Designing a minibinder against an Actinomycetota glutaredoxin

The target is a glutaredoxin from Actinomycetota, or possibly one domain of it. Glutaredoxins are small proteins known for thiol-disulfide exchange.

Target sequence: MRDGSVMEIVLLSQDHCKWCDDAKAILERITPAYPASFVVVDLDSAAGRELAARGGVLFPPGLFIDGDLFSYGRLSQRKLARELDQQLSNRDQR

Starting binder, 87 residues: MSPIEEAKEVLRAQGIDPDAPSKEEAIAALDKLIEEHGALRELVRPEDNYIKAAAEMLASQYAPDDDDEEDRAIAALIEYLREVFSQ

Structure prediction before any mutation:
């Protein structure tokens, strides 16, 4: 069994950003049900701006799963949960 | 029901007159929207990125509880705004 199968989520976030706050709440609520962890990166930091540019994040928040852009802007909990379910299912069968 | 009519409805719901007296006034409203959502200035300088960001913000505000309606509104808004910007 591979212990390195934890999905790593990065949230690019800004202060005074309603959709960023909503995304944090969604991640705190649903990631415990998955082999996943998340970190918040300040979009206004040099590293955050570089990641946003590389990923094509036009406005906050940005959400990356295992280094690939998943979405930016308003986060849909339903779409995120579906993606996490899909990746978990793919690992169990392939 | 047409994509253009849907785009205009979304704009009106957000307080933007799609038949505004001038293109500059419509763009000024979009600039305010872009600024309010913290858009990355360098990334939205290309017109296609600007249009995409504006459409996505408007659609997300218009249909926050319906992913399918949001996606339809995005497509409609991109189509319409491209026409507006091509004048």
């Amino acid at each position: 069994m591979r212990d390195g199968s934890v999905m790593e989520i990065v949230l690019l976030s800004q202060d005074h950003c309603k959709w960023c706050d909503d995304a944090k709440a969604i991640l705190e609520r649903i990631t415990p049900a998955y082999p996943a962890s998340f970190v918040v990166v300040d979009l206004d930091s040099a590293a955050g701006r570089e990641l946003a540019a590389r990923g094509g994040v036009l406005f906050p928040p940005g959400l990356f799963i295992d280094g690939d852009l998943f979405s930016y802007g308003r986060l849909s909990q339903r779409k995120l949960a579906r993606e996490l379910d899909q990746q978990l299912s793919n690992r169990d069968q392939r | 029901m047409s994509p253009i009519e849907e785009a205009k409805e979304v704009l009106r719901a957000q307080g933007i007159d799609p038949d505004a007296p001038s293109k500059e006034e419509a763009i000024a409203a979009l600039d305010k929207l872009i600024e309010e959502h913290g858009a990355l200035r360098e990334l939205v300088r290309p017109e296609d990125n600007y249009i995409k960001a504006a459409a996505e913000m408007l659609a997300s505000q218009y249909a926050p509880d319906d992913d399918d309606e949001e996606d339809r509104a995005i497509a409609a808004l991109i189509e319409y705004l491209r026409e507006v910007f091509s004048q």

The site combines a nonpolar stretch of target loop, V57 to P60, with the aromatic W19 and Y72 and a basic patch of R74, R78 and K79. All structures and binding effects here are model predictions, not experimental findings. Each step makes substitutions in the running best binder and is compared with it.

1. Problem: Binder A39, in a loop, grazes target L58 and F59, while binder L43 rests against target A53. What do A39M and L43V do together?

Solution: The variant ranks far lower, and the model cannot place it reliably. Methionine may crowd the loop, or valine may fall short of the target; the pair does not tell us which.

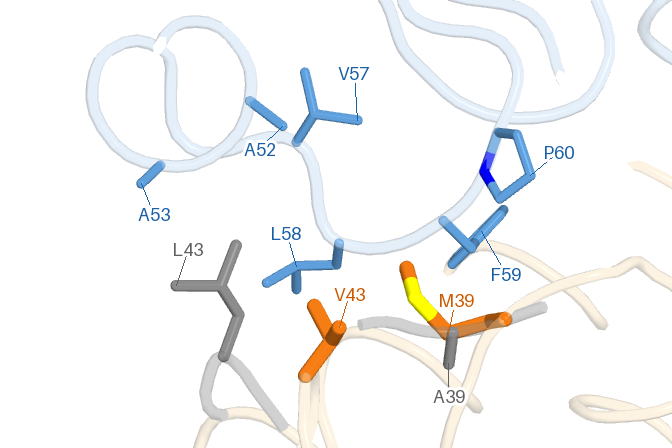
A39M and L43V near target A53, L58 and F59, with old side chains gray, new ones orange and target residues blue. Throughout, dashed lines are the polar contacts of just the one model drawn; the text counts only contacts that most of the models share.

2. Problem: Binder H37, in helix 2, lies against target W19. How does H37F fare?

Solution: Predicted affinity decreases sharply. F37 still meets W19, but binder S60 loses target R74 and binder Q61 loses W19. The larger, nonpolar ring may disturb the neighboring fit.

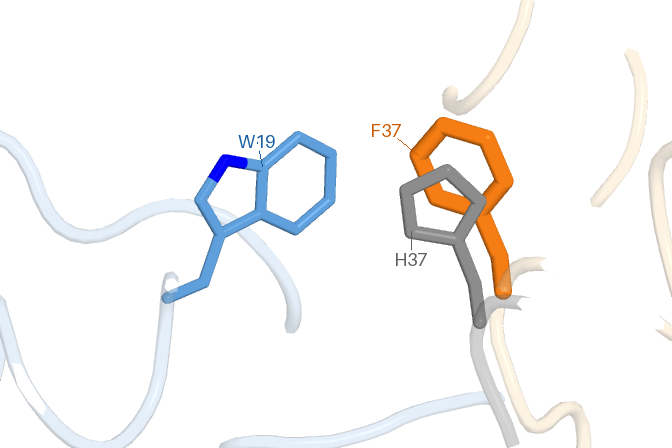
H37F beside target W19.

3. Problem: The backbone of binder P64 hydrogen-bonds to target R74. Binder D67 forms a salt bridge with R74, hydrogen-bonds to target S76 and touches K79. What follows from P64Q with D67T?

Solution: The design is much less likely to bind, by the model, and its placement is uncertain. Losing proline's rigidity or the charge facing the basic patch could each be responsible.

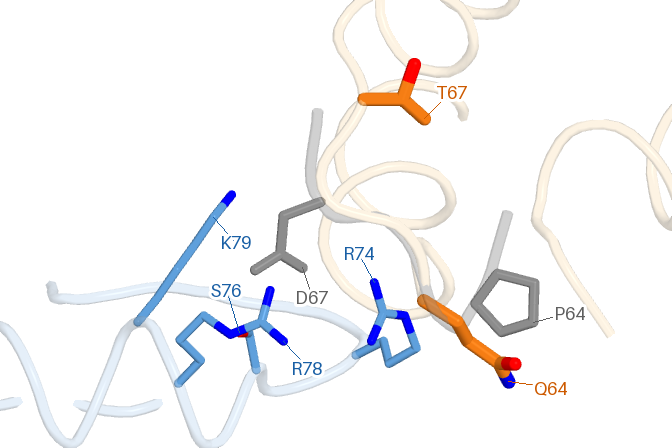
P64Q and D67T overlaid near target R74, S76, R78 and K79.

4. Problem: Binder V44 touches target L58, and binder A53 sits against L58 and F59. What happens with V44M and A53L?

Solution: This pair ranks far lower, with no dependable binding arrangement. Both side chains grow, so one or both may overfill the space around L58.

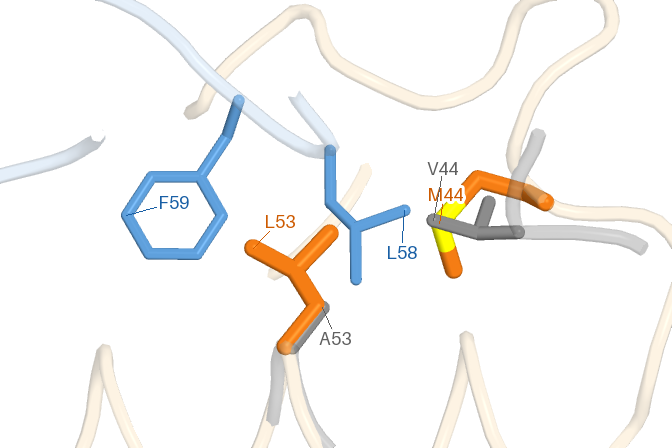
V44M and A53L overlaid near target L58 and F59.

5. Problem: In helix 4, binder K52 leans on target L58 and binder M57 on target F59. How do K52V and M57V compare?

Solution: Predicted affinity decreases greatly, and no clear docking emerges. Valine has less reach than either original residue and is a poorer helix former, which may matter at either position.

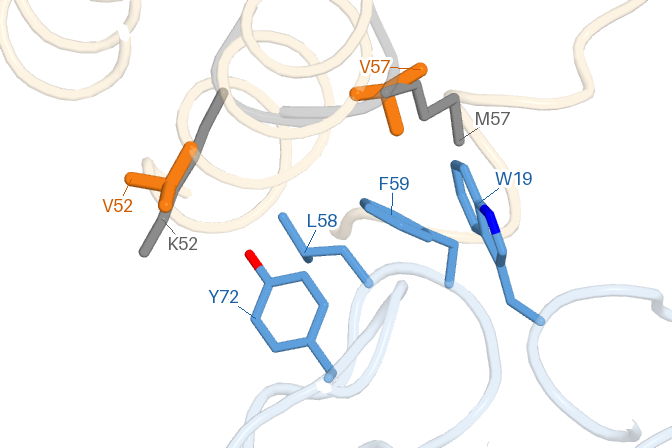
K52V and M57V overlaid near target W19, L58, F59 and Y72.

6. Problem: Binder L40 touches target L43 and makes a backbone-to-backbone hydrogen bond with target L58. Binder M57 contacts target F59. What is the effect of L40S with M57I?

Solution: The design ranks higher and becomes the running best. S40 gives up the L43 contact but keeps the hydrogen bond, which needs no particular side chain. I57 touches both target W19 and F59. Bridging those rings plausibly helps, though neither substitution is tested alone.

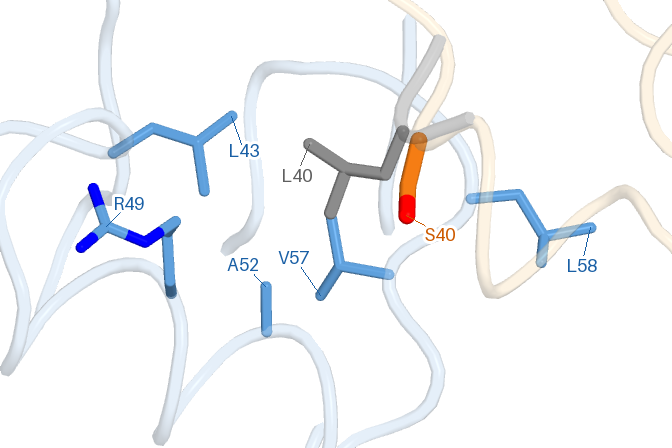
L40S near target L43, A52, V57 and L58.

7. Problem: Binder D67 now forms salt bridges with target R74 and R78, hydrogen-bonds to S76 and lies against R78 and K79. What does D67E do?

Solution: By the model, binding becomes much less likely. E67 keeps the S76 bond and R78 bridge but loses R74 and K79. The binder's S60 also loses R74, and its Q61 loses target W19. Since the charge is unchanged, aspartate's shorter length appears to matter.

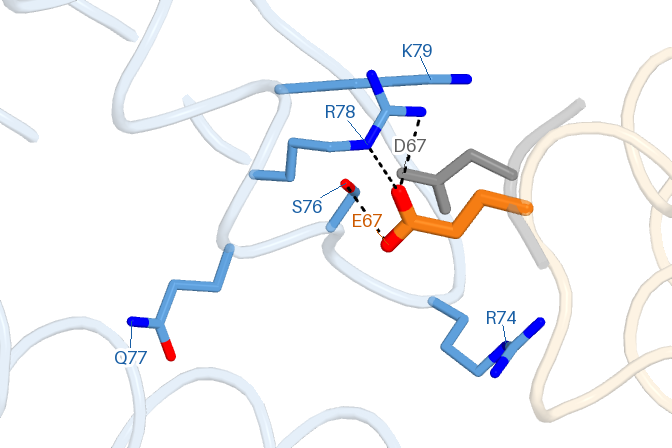
D67E among target R74, S76, R78 and K79.

8. Problem: Binder G38 only brushes target Q14, F59 and P60, while binder A53 contacts L58 and F59. What comes of G38I and A53F?

Solution: The variant ranks far lower. It docks differently, with I38 making no lasting contact and F53 meeting target W19 and F59 but not L58. Added bulk at either position may be incompatible with the earlier fit.

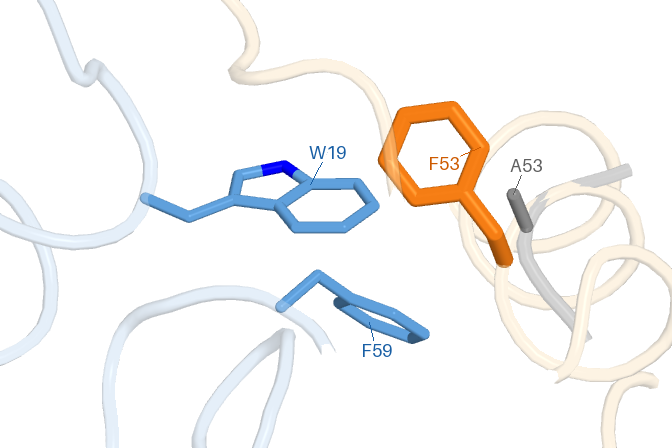
G38I's partner substitution, A53F, overlaid near target W19 and F59.

9. Problem: Binder E56 touches target F59 and Y72 and hydrogen-bonds to Y72. Binder Q61 rests on target W19. How do E56H and Q61L fare?

Solution: Predicted affinity increases, and both are carried forward. H56 keeps both aromatic neighbors without the hydrogen bond, and L61 stays on W19. Binder K52 loses target L58, and binder P64 loses its bond to target R74. A ring beside rings, or leucine against tryptophan, may outweigh these losses.

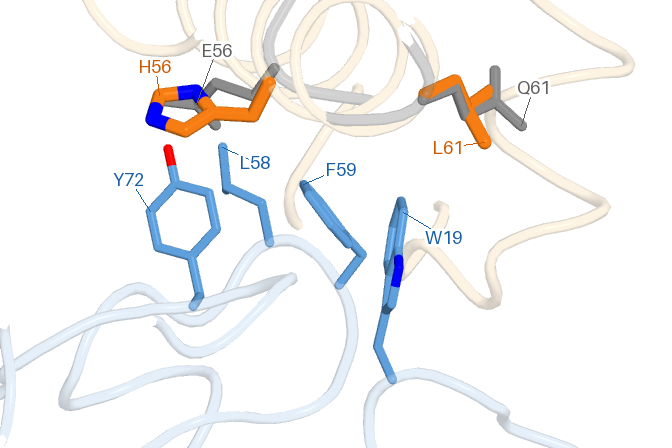
E56H and Q61L near target W19, F59 and Y72.

10. Problem: Binder A39 skims target L58 and F59, and binder S60 touches target W19 and R74. What results from A39V with S60W?

Solution: The result ranks much lower. V39 presses on F59, W60 keeps both partners, and binder L43 gains target L58. However, the binder loses its S40 backbone bond and A53 contact with L58, and its I57 leaves W19. The extra bulk may wedge the surfaces apart.

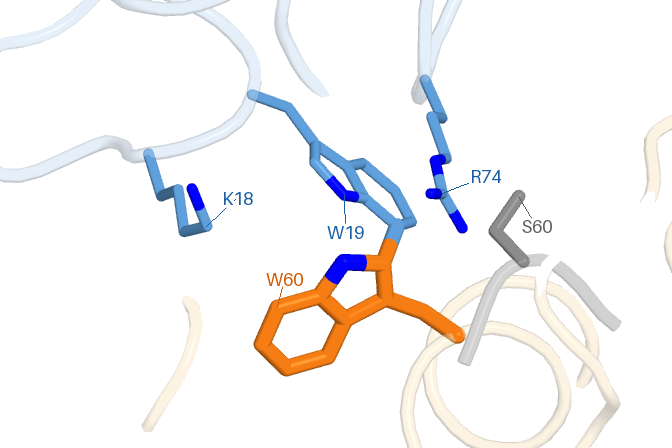
S60W near target K18, W19 and R74.

11. Problem: Binder A39 lightly touches target L58 and F59, and binder L61 contacts target W19. What about A39L with L61Q?

Solution: The model finds binding far less likely and settles on no trustworthy placement. Earlier designs dock with Q61, which casts suspicion on leucine crowding position 39, although the reversal may also cost something.

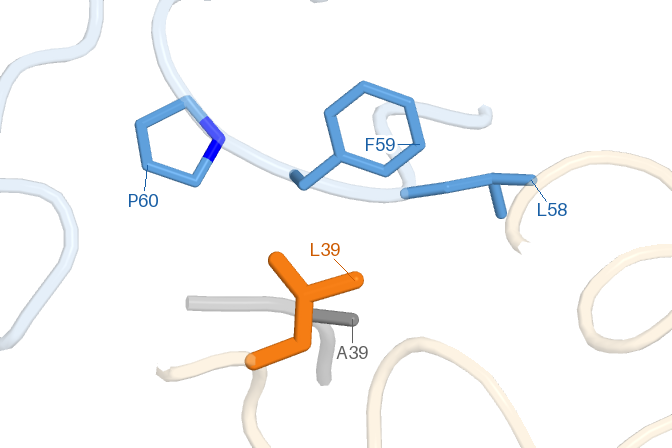
A39L near target L58, F59 and P60.

12. Problem: Binder H37 still meets target W19, now alongside binder I57 and L61. What does H37F do in this setting?

Solution: Predicted affinity decreases, though less steeply than in step 2. F37 retains W19, and the contacts do not explain the drop. Histidine is preferred in both settings, perhaps for its size or polarity.

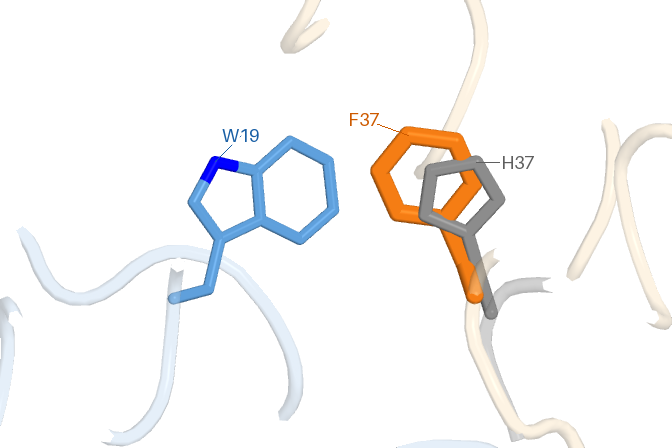
H37F next to target W19.

13. Problem: Binder I34, in helix 2, has no persistent contact with the target. What is the effect of I34L?

Solution: It ranks higher, giving a new running best. L34 also stays clear of the target, and binder D67 loses some close contact with target R78. The interface offers no explanation; leucine may suit the binder's own helix better.

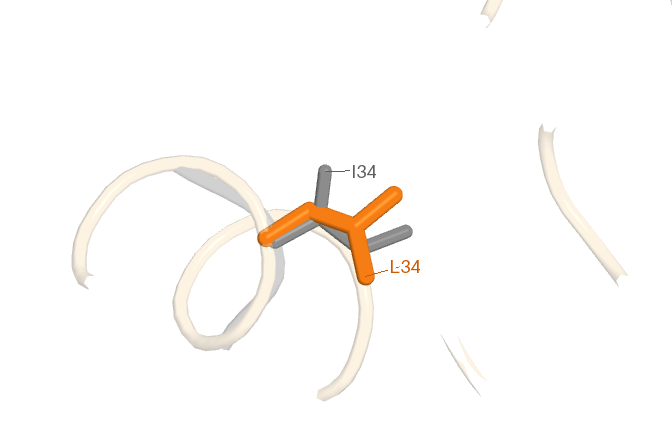
I34L, with no target residue close enough to draw.

14. Problem: Binder L43, in helix 3, touches target A53. How does L43M compare?

Solution: Predicted affinity is essentially unchanged, so leucine stays. M43 reaches target A53, G56 and L58, and binder D67 regains its close contact with target R78. Flexible methionine seems to fit, but extra contacts need not bring a gain.

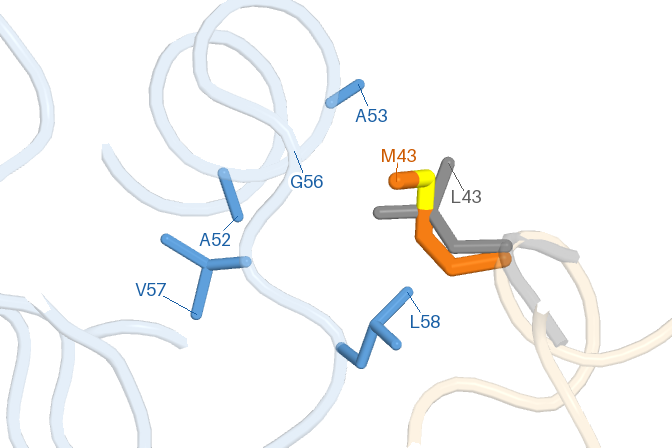
L43M near target A53, G56 and L58.

15. Problem: Binder D71, in helix 5, forms a salt bridge with target K79. What happens with D71W?

Solution: The design ranks far lower and cannot be docked with confidence. Tryptophan adds bulk and cannot supply the negative charge that probably holds K79.

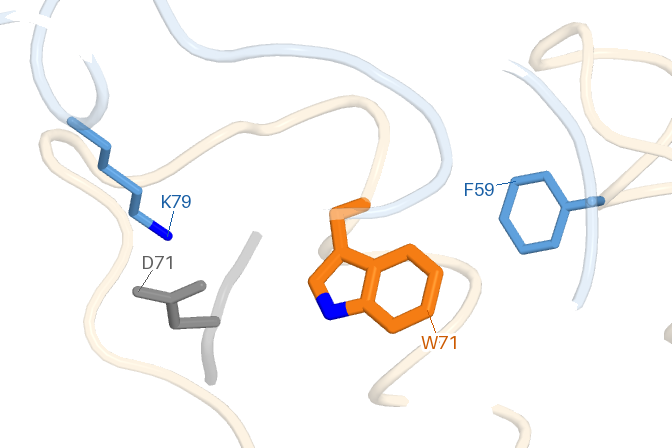
D71W overlaid near target F59 and K79.

16. Problem: Binder V44 lies against target L58, and binder D71 pairs with target K79. What do V44I and D71G do?

Solution: Binding is much less likely, by the model, with the placement unresolved. As in step 15, the acid is gone, suggesting a shared cause. Glycine may also loosen the helix, and isoleucine may contribute.

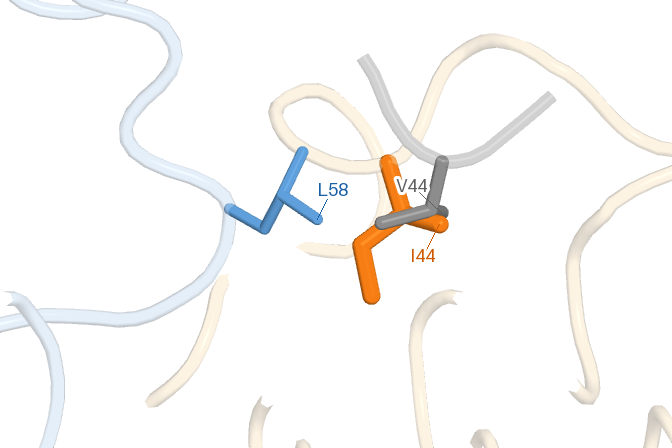
V44I beside target L58.

17. Problem: Binder S40 makes the backbone hydrogen bond with target L58. How does S40F fare?

Solution: Predicted affinity decreases. F40 keeps the bond and adds contacts with target L43, A52 and V57, so the contacts alone do not explain the result. Together with step 6, this suggests that the loop prefers a small, polar residue.

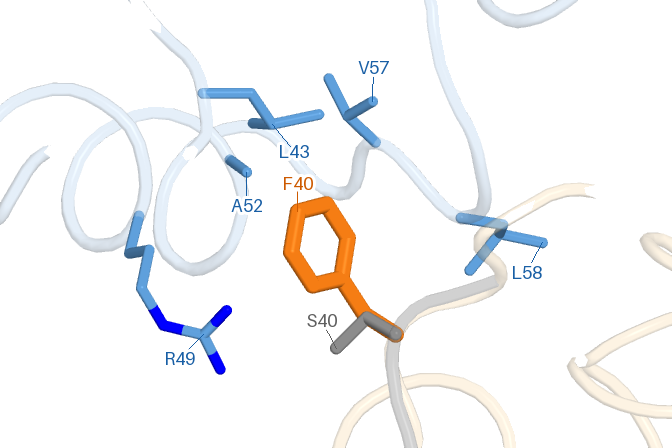
S40F near target L43, A52, V57 and L58.

The overall best design comes from step 13 and carries I34L, L40S, E56H, M57I and Q61L. It ranks far higher than the start, and its predicted interface is confident.

Final sequence: MSPIEEAKEVLRAQGIDPDAPSKEEAIAALDKLLEEHGASRELVRPEDNYIKAAAHILASLYAPDDDDEEDRAIAALIEYLREVFSQ

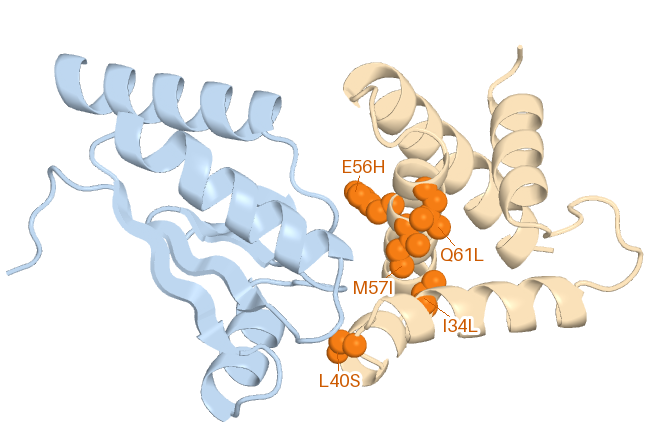
The final complex, with the target pale blue, the binder pale orange and side chains that differ from the start as orange spheres.

The predictions favor a close fit around target W19, F59 and Y72, supplied by binder helix 4: histidine at 56, isoleucine at 57, serine at 60 and leucine at 61, though these are supported only by paired substitutions. Histidine at binder 37 completes the contact with W19. Target L58 takes a backbone hydrogen bond from binder S40 and is surrounded by binder V44, N49 and A53. Leucine or methionine serves at binder 43, and leucine is favored at 34, away from the interface.

Facing target R74, R78 and K79, the predictions favor acids: aspartate specifically at binder 67, aspartate at 71, and the untested E70, which pairs with R74. They argue against lengthening D67, removing the charge at 71, or placing phenylalanine at 37 or 40. Enlarging binder G38, A39, V44, A53 or S60 also looks risky, although each is enlarged only alongside another substitution.